Biochemist: The target is an archaeal ribbon-helix-helix protein with a CopG domain: MSEIKFIGARLGPETSKMLEDTAREEKIDKSTALKELIIFGRQKILEKRAVELYRDGRISTDKAAEMLSTTVTEVMRLFVSAGIKSEETLEEYSEGLKLLLKA

The starting nanobody, numbered sequentially, is: QVQLVESGGGLVQPGGSLRLSCAASGFGIGSAIMGWYRQAPGKQRELVARFITADDTVYADSVKGRFTISGDNAKNTVYLQMNSLKPEDTAVYYCNAARIPGYLSFEPIHYWGQGTQVTVSS

This is the structural model for those sequences.
Amino acid sequence: MSEIKFIGARLGPETSKMLEDTAREEKIDKSTALKELIIFGRQKILEKRAVELYRDGRISTDKAAEMLSTTVTEVMRLFVSAGIKSEETLEEYSEGLKLLLKA
Amino acid sequence: QVQLVESGGGLVQPGGSLRLSCAASGFGIGSAIMGWYRQAPGKQRELVARFITADDTVYADSVKGRFTISGDNAKNTVYLQMNSLKPEDTAVYYCNAARIPGYLSFEPIHYWGQGTQVTVSS
């Protein structure tokens, strides 16, 4: 299962600049930057999907955590940031409000 | 809260081995790009190893063939196996997590541990 594959693509100037900017900002080479962008991009797609499924009542916080390869606590923070108000997220909302109201 | 706690550093003779651990909390390591960096006194912090996926890891040239980064999602821990240690490997070793937290947020954030000292001397 550890076969390395080559996939080539021609990039336009804007896409090429995005890759170069990412590599420079992260202080990594372009090949590494491309791999990291794929991982982050895929993670964001899955986060959006998990939010949608949870709003529809189709998955639990435990299942969302499995889907996103993360903790239930982080899933609850994600759902709070997406504006989801549920019994499971109420404590996370309360902690956030306390932080905002502190002098 | 995101927290990274390194352990496993110490004093070792040249040619010896150490295994560093980085226990993560507040997020799943499968949702981040994990890495190890090191900083010797008077020098800039430098990349040692970057764990993109189990099948995609990157190493600094100076440690290739000697160091191995790995992850255990069940324990939420990243390891650095350090073999054939040399005096020039002496440094504080830091765990790093690169993440983009928050729904529809796209700003990368780096989280760092407090570091663990590795000293290689005879």

How does it sit?

Structural biologist: CDR1 hydrogen-bonds to target T70 and R77. CDR2 lies against target K35, E36 and I39, while CDR3 covers F40 and K44 and reaches L78, S81 and A82. All structures and binding changes here are computed, not measured.

Biochemist: In the first round, do G to R at position 28 and R to S at 50 tighten or loosen the modelled complex?

Structural biologist: They loosen it greatly. In CDR1, G28 had a backbone hydrogen bond to target T70; in CDR2, R50 had salt bridges to target E26 and E36. No reliable pose emerges, and either replacement could be responsible.

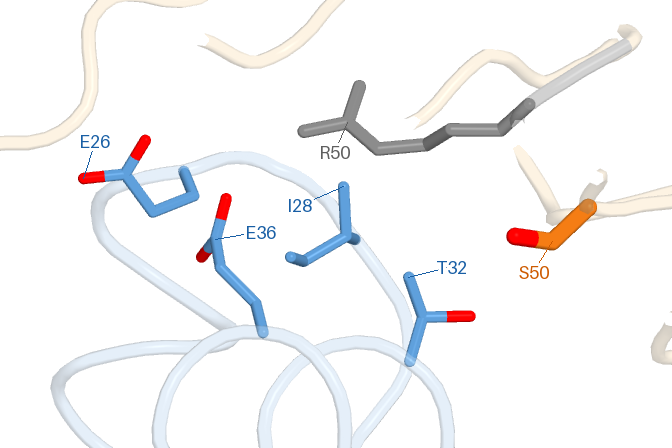
R to S at 50 near target E26 and E36, with the old side chain gray, the new orange and target residues blue. Dashes in these pictures mark polar contacts in a single prediction; the description keeps to bonds found in a majority of the models.

Biochemist: True or false: I to T at 52 with Y to F at 103 would favor binding.

Structural biologist: False; predicted binding worsens. CDR2's I52 rested against target K35 and E36, and CDR3's Y103 against V51, L78 and their neighbors. The variant cannot be placed confidently, so the cause is unclear.

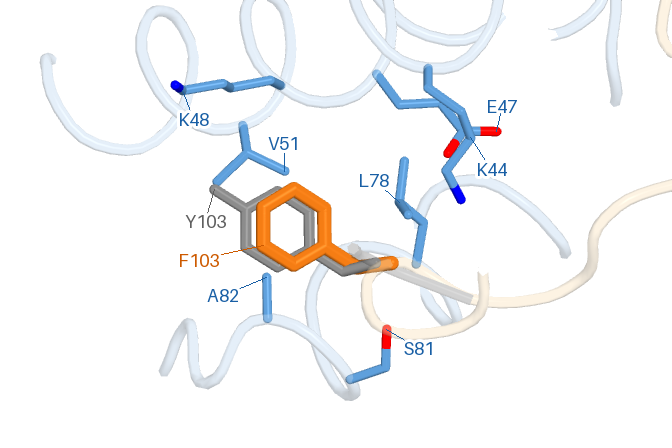
Y to F at 103 among target V51, L78 and A82.

Biochemist: Tell me if R to K at 50 with I to L at 52 compromises binding.

Structural biologist: It doesn't; predicted binding strengthens, making this the running best. K50 keeps the salt bridge to target E36 but loses E26, L52 still covers K35 and E36, and binder P108 gains target F40. The pair may simply fit better, though neither earns individual credit.

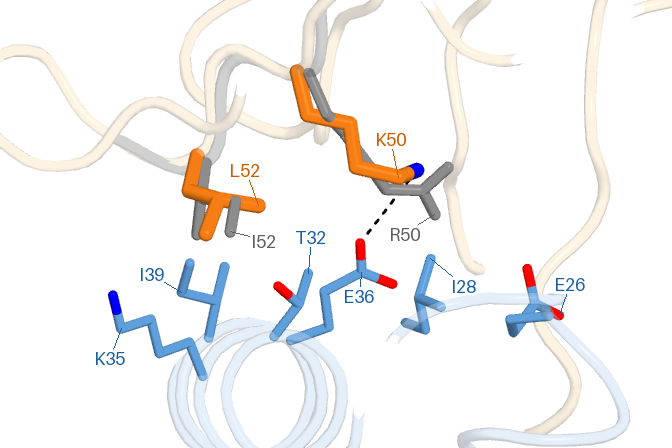
R to K at 50 and I to L at 52 beside target K35 and E36.

Biochemist: Does D to E at 56 bring stronger binding than the running best?

Structural biologist: No, predicted binding weakens. Both CDR2 acids lie against target K35 and form a salt bridge with it, so the contacts don't explain the loss.

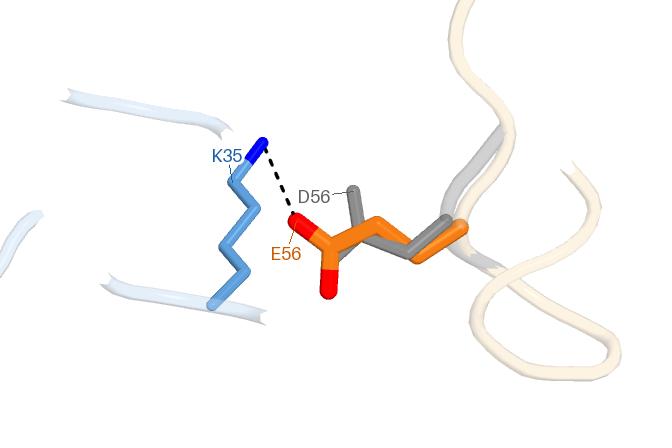
D to E at 56 beside target K35.

Biochemist: Would S to D at 31 with T to S at 53 make the binder better?

Structural biologist: Probably not; the prediction is about level, so neither stays. CDR1's residue 31 trades a backbone bond with target S69 for a hydrogen bond to T70. Its negative charge nears target E74, whose salt bridge to binder R99 disappears, so gains and losses may cancel. Residue 53 loses its faint touch on target I39.

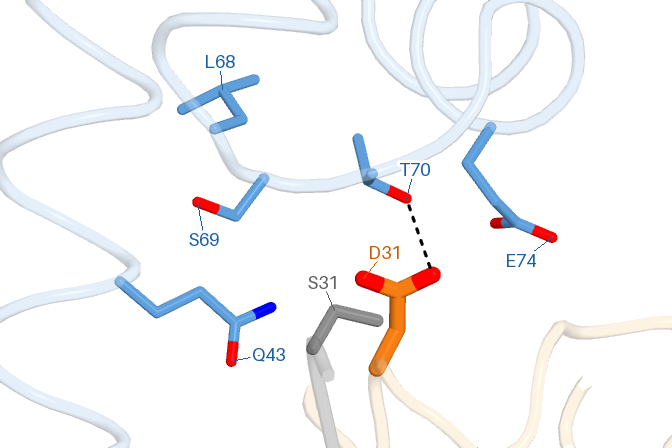
S to D at 31 near target S69, T70 and E74.

Biochemist: Give me a call on L to P at 52 with Y to H at 103: keep, cut or indifferent?

Structural biologist: Cut; modelled binding worsens sharply. P52 lets go of target K35 and E36, while H103 holds S81 and A82 but loses K44, K48, V51 and L78. Lost hydrophobic packing at either site could explain it.

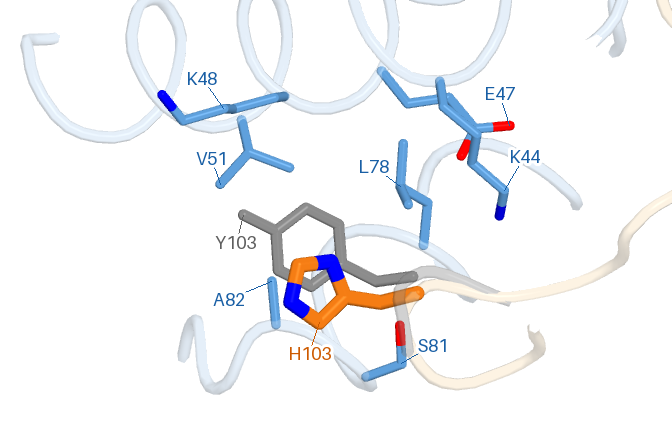
Y to H at 103 near target V51, L78 and S81.

Biochemist: Does D to S at 55 tighten or loosen the complex?

Structural biologist: Neither; predicted binding hardly moves, and D55 stays. This CDR2 aspartate hydrogen-bonds to target S2, whereas serine only brushes I4, suggesting the bond contributes little.

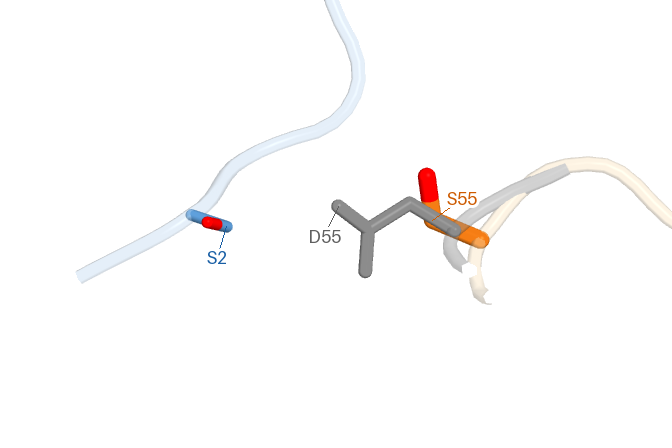
D to S at 55 beside target S2.

Biochemist: True or false: G to V at 26 with Y to F at 103 would favor binding.

Structural biologist: True, as predicted, and both join the running best. In CDR1, G26 only grazed the target, while V26 makes a backbone bond to T71. F103 loses target K48 but keeps V51, L78 and the backbone bonds to K44 and S81, so the hydroxyl seems dispensable. Either replacement could supply the gain.

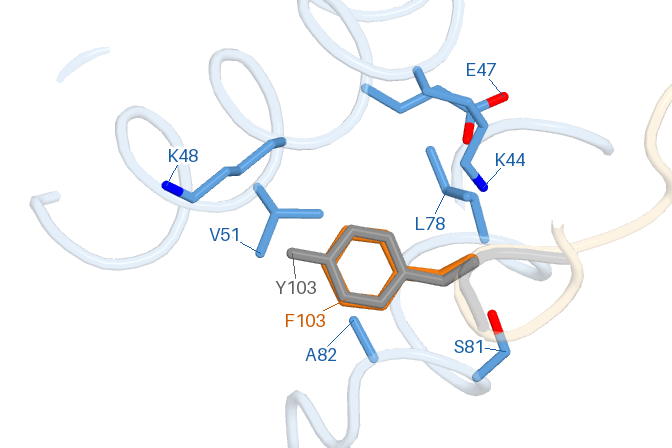
Y to F at 103 against target V51, L78 and S81.

Biochemist: Tell me if L to G at 52 compromises binding.

Structural biologist: Yes, severely in the prediction, with no dependable pose. Glycine has no side chain to lay against the nonpolar stems of target K35 and E36, and may also make CDR2 floppier.

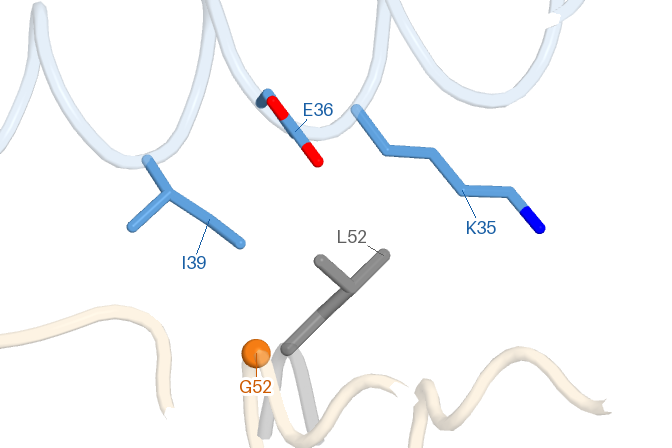
L to G at 52 near target K35, E36 and I39.

Biochemist: Do V to G at 26 and K to R at 50 bring stronger binding?

Structural biologist: No, predicted binding weakens greatly. Residue 26 loses its bond to target T71. Arginine pairs with target E36 as lysine did, without regaining E26. Those changes hardly explain so large a drop.

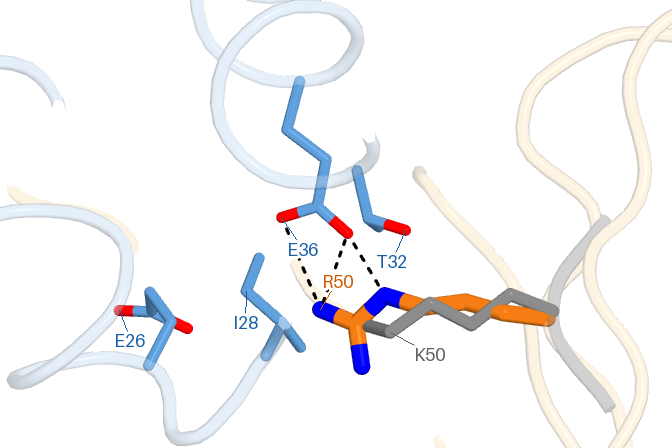
K to R at 50 near target E26 and E36.

Biochemist: Would A to L at 98 make the binder better?

Structural biologist: Probably, yes; predicted binding improves, and it joins the running best. In CDR3, alanine scarcely reached target F40, while leucine packs against the ring, plausibly burying more hydrophobic surface. Binder F103 also gains target E47.

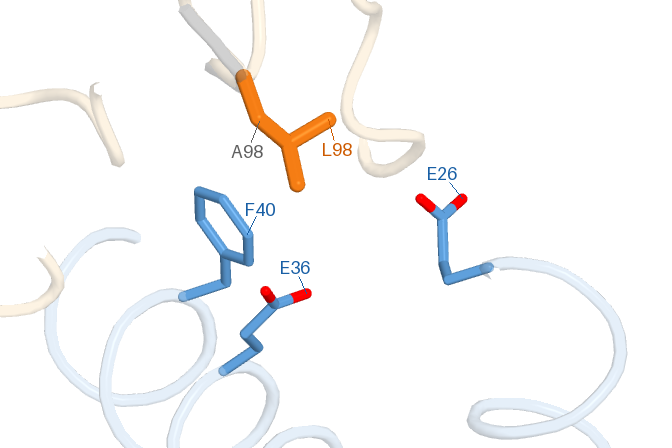
A to L at 98 beside target F40.

Biochemist: What is your call on G to Y at 30 with I to Y at 100?

Structural biologist: Cut; modelled binding worsens. CDR1's residue 30 still only skims target S69. CDR3's Y100 keeps F40 and K44 and adds a backbone bond to K44, but binder S31 and F103 lose theirs to target S69 and K44. The added bulk may displace neighbors.

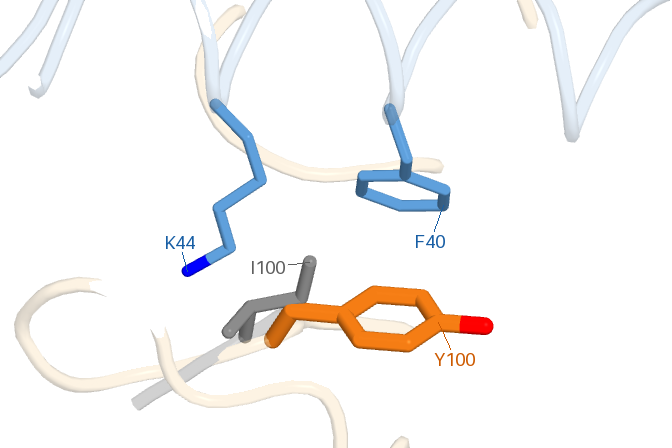
I to Y at 100 beside target F40 and K44.

Biochemist: Do F to V at 27 and P to S at 101 tighten or loosen the complex?

Structural biologist: They loosen it greatly in the model. Both original residues made only glancing contact. V27 now meets target R77 and S101 bonds to K44, but CDR1 loses its backbone bonds to target S69, T70 and T71. Perhaps the originals help shape their loops.

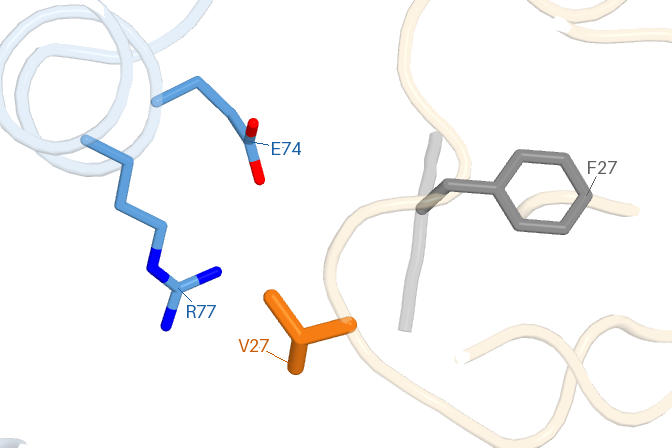
F to V at 27 near target E74 and R77, with the old binder laid onto the new pose.

Biochemist: True or false: I to P at 100 with F to Y at 103 would favor binding.

Structural biologist: False; predicted binding falls steeply. P100 keeps target F40 but loses K44. Y103 loses E47, V51 and the backbone bonds to K44 and S81. Proline's rigid backbone may distort CDR3, though this round cannot isolate it.

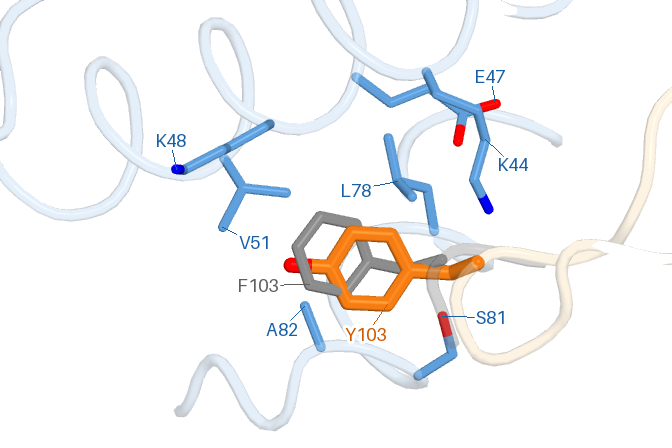
F to Y at 103 near target K44, V51 and S81.

Biochemist: Tell me if V to G at 26 with F to Y at 103 compromises binding.

Structural biologist: No, predicted binding is about intact, and the running best stands. G26 loses the bond to target T71. Y103 swaps E47 for K48, and its backbone bond to K44 passes to binder I100. This tolerance hints that R50 and P100 drove the earlier drops involving these reversions, although the surrounding sequences differ.

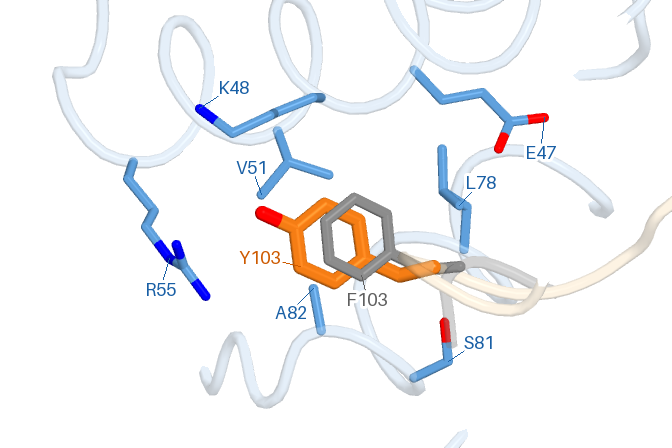
F to Y at 103 near target E47, K48 and L78.

Biochemist: Do G to T at 30 and T to M at 53 bring stronger binding?

Structural biologist: No, modelled binding is far weaker. M53 packs against target I39, which threonine only grazed. T30 still just brushes target S69, and binder S31 loses its bond there, as it did with Y30. CDR1 may need glycine's flexibility, but methionine could share the blame.

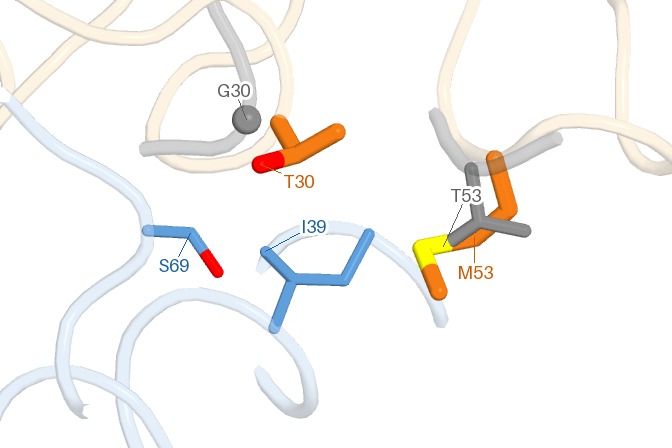
T to M at 53 and G to T at 30 near target I39 and S69.

Biochemist: Which design is best overall?

Structural biologist: The one carrying V26, K50, L52, L98 and F103. It is predicted to bind far better than the start, with moderate confidence in the interface: QVQLVESGGGLVQPGGSLRLSCAASVFGIGSAIMGWYRQAPGKQRELVAKFLTADDTVYADSVKGRFTISGDNAKNTVYLQMNSLKPEDTAVYYCNALRIPGFLSFEPIHYWGQGTQVTVSS

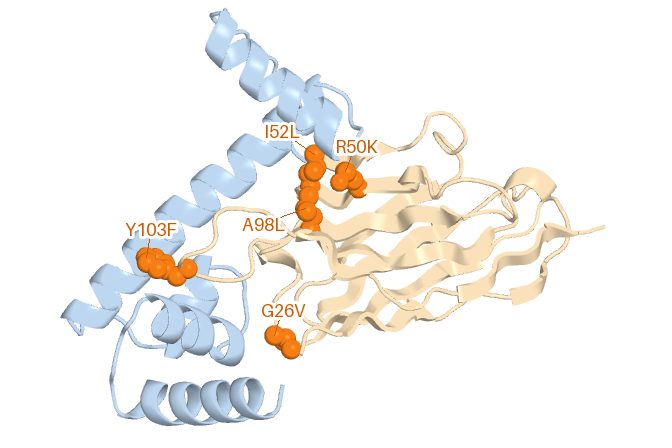
The final complex, with the target pale blue, the binder pale orange and side chains differing from the start as orange spheres.

Biochemist: What does this target want from a binder?

Structural biologist: The predictions favor hydrophobic cover for target F40, from binder I33, L98, I100 and P108, and phenylalanine or tyrosine at 103 against target V51, L78 and A82. In CDR2, they favor lysine at 50 for target E36, leucine at 52 across K35 and E36, and aspartate at 56 for K35. The modelled fit also uses backbone bonds from CDR1 to target S69, T70 and T71, and from CDR3 to K44 and S81.

They disfavor glycine at 52 and glutamate at 56. On weaker evidence from paired replacements, avoid proline at 52 or 100, histidine at 103, and replacing G28, G30, F27 or P101.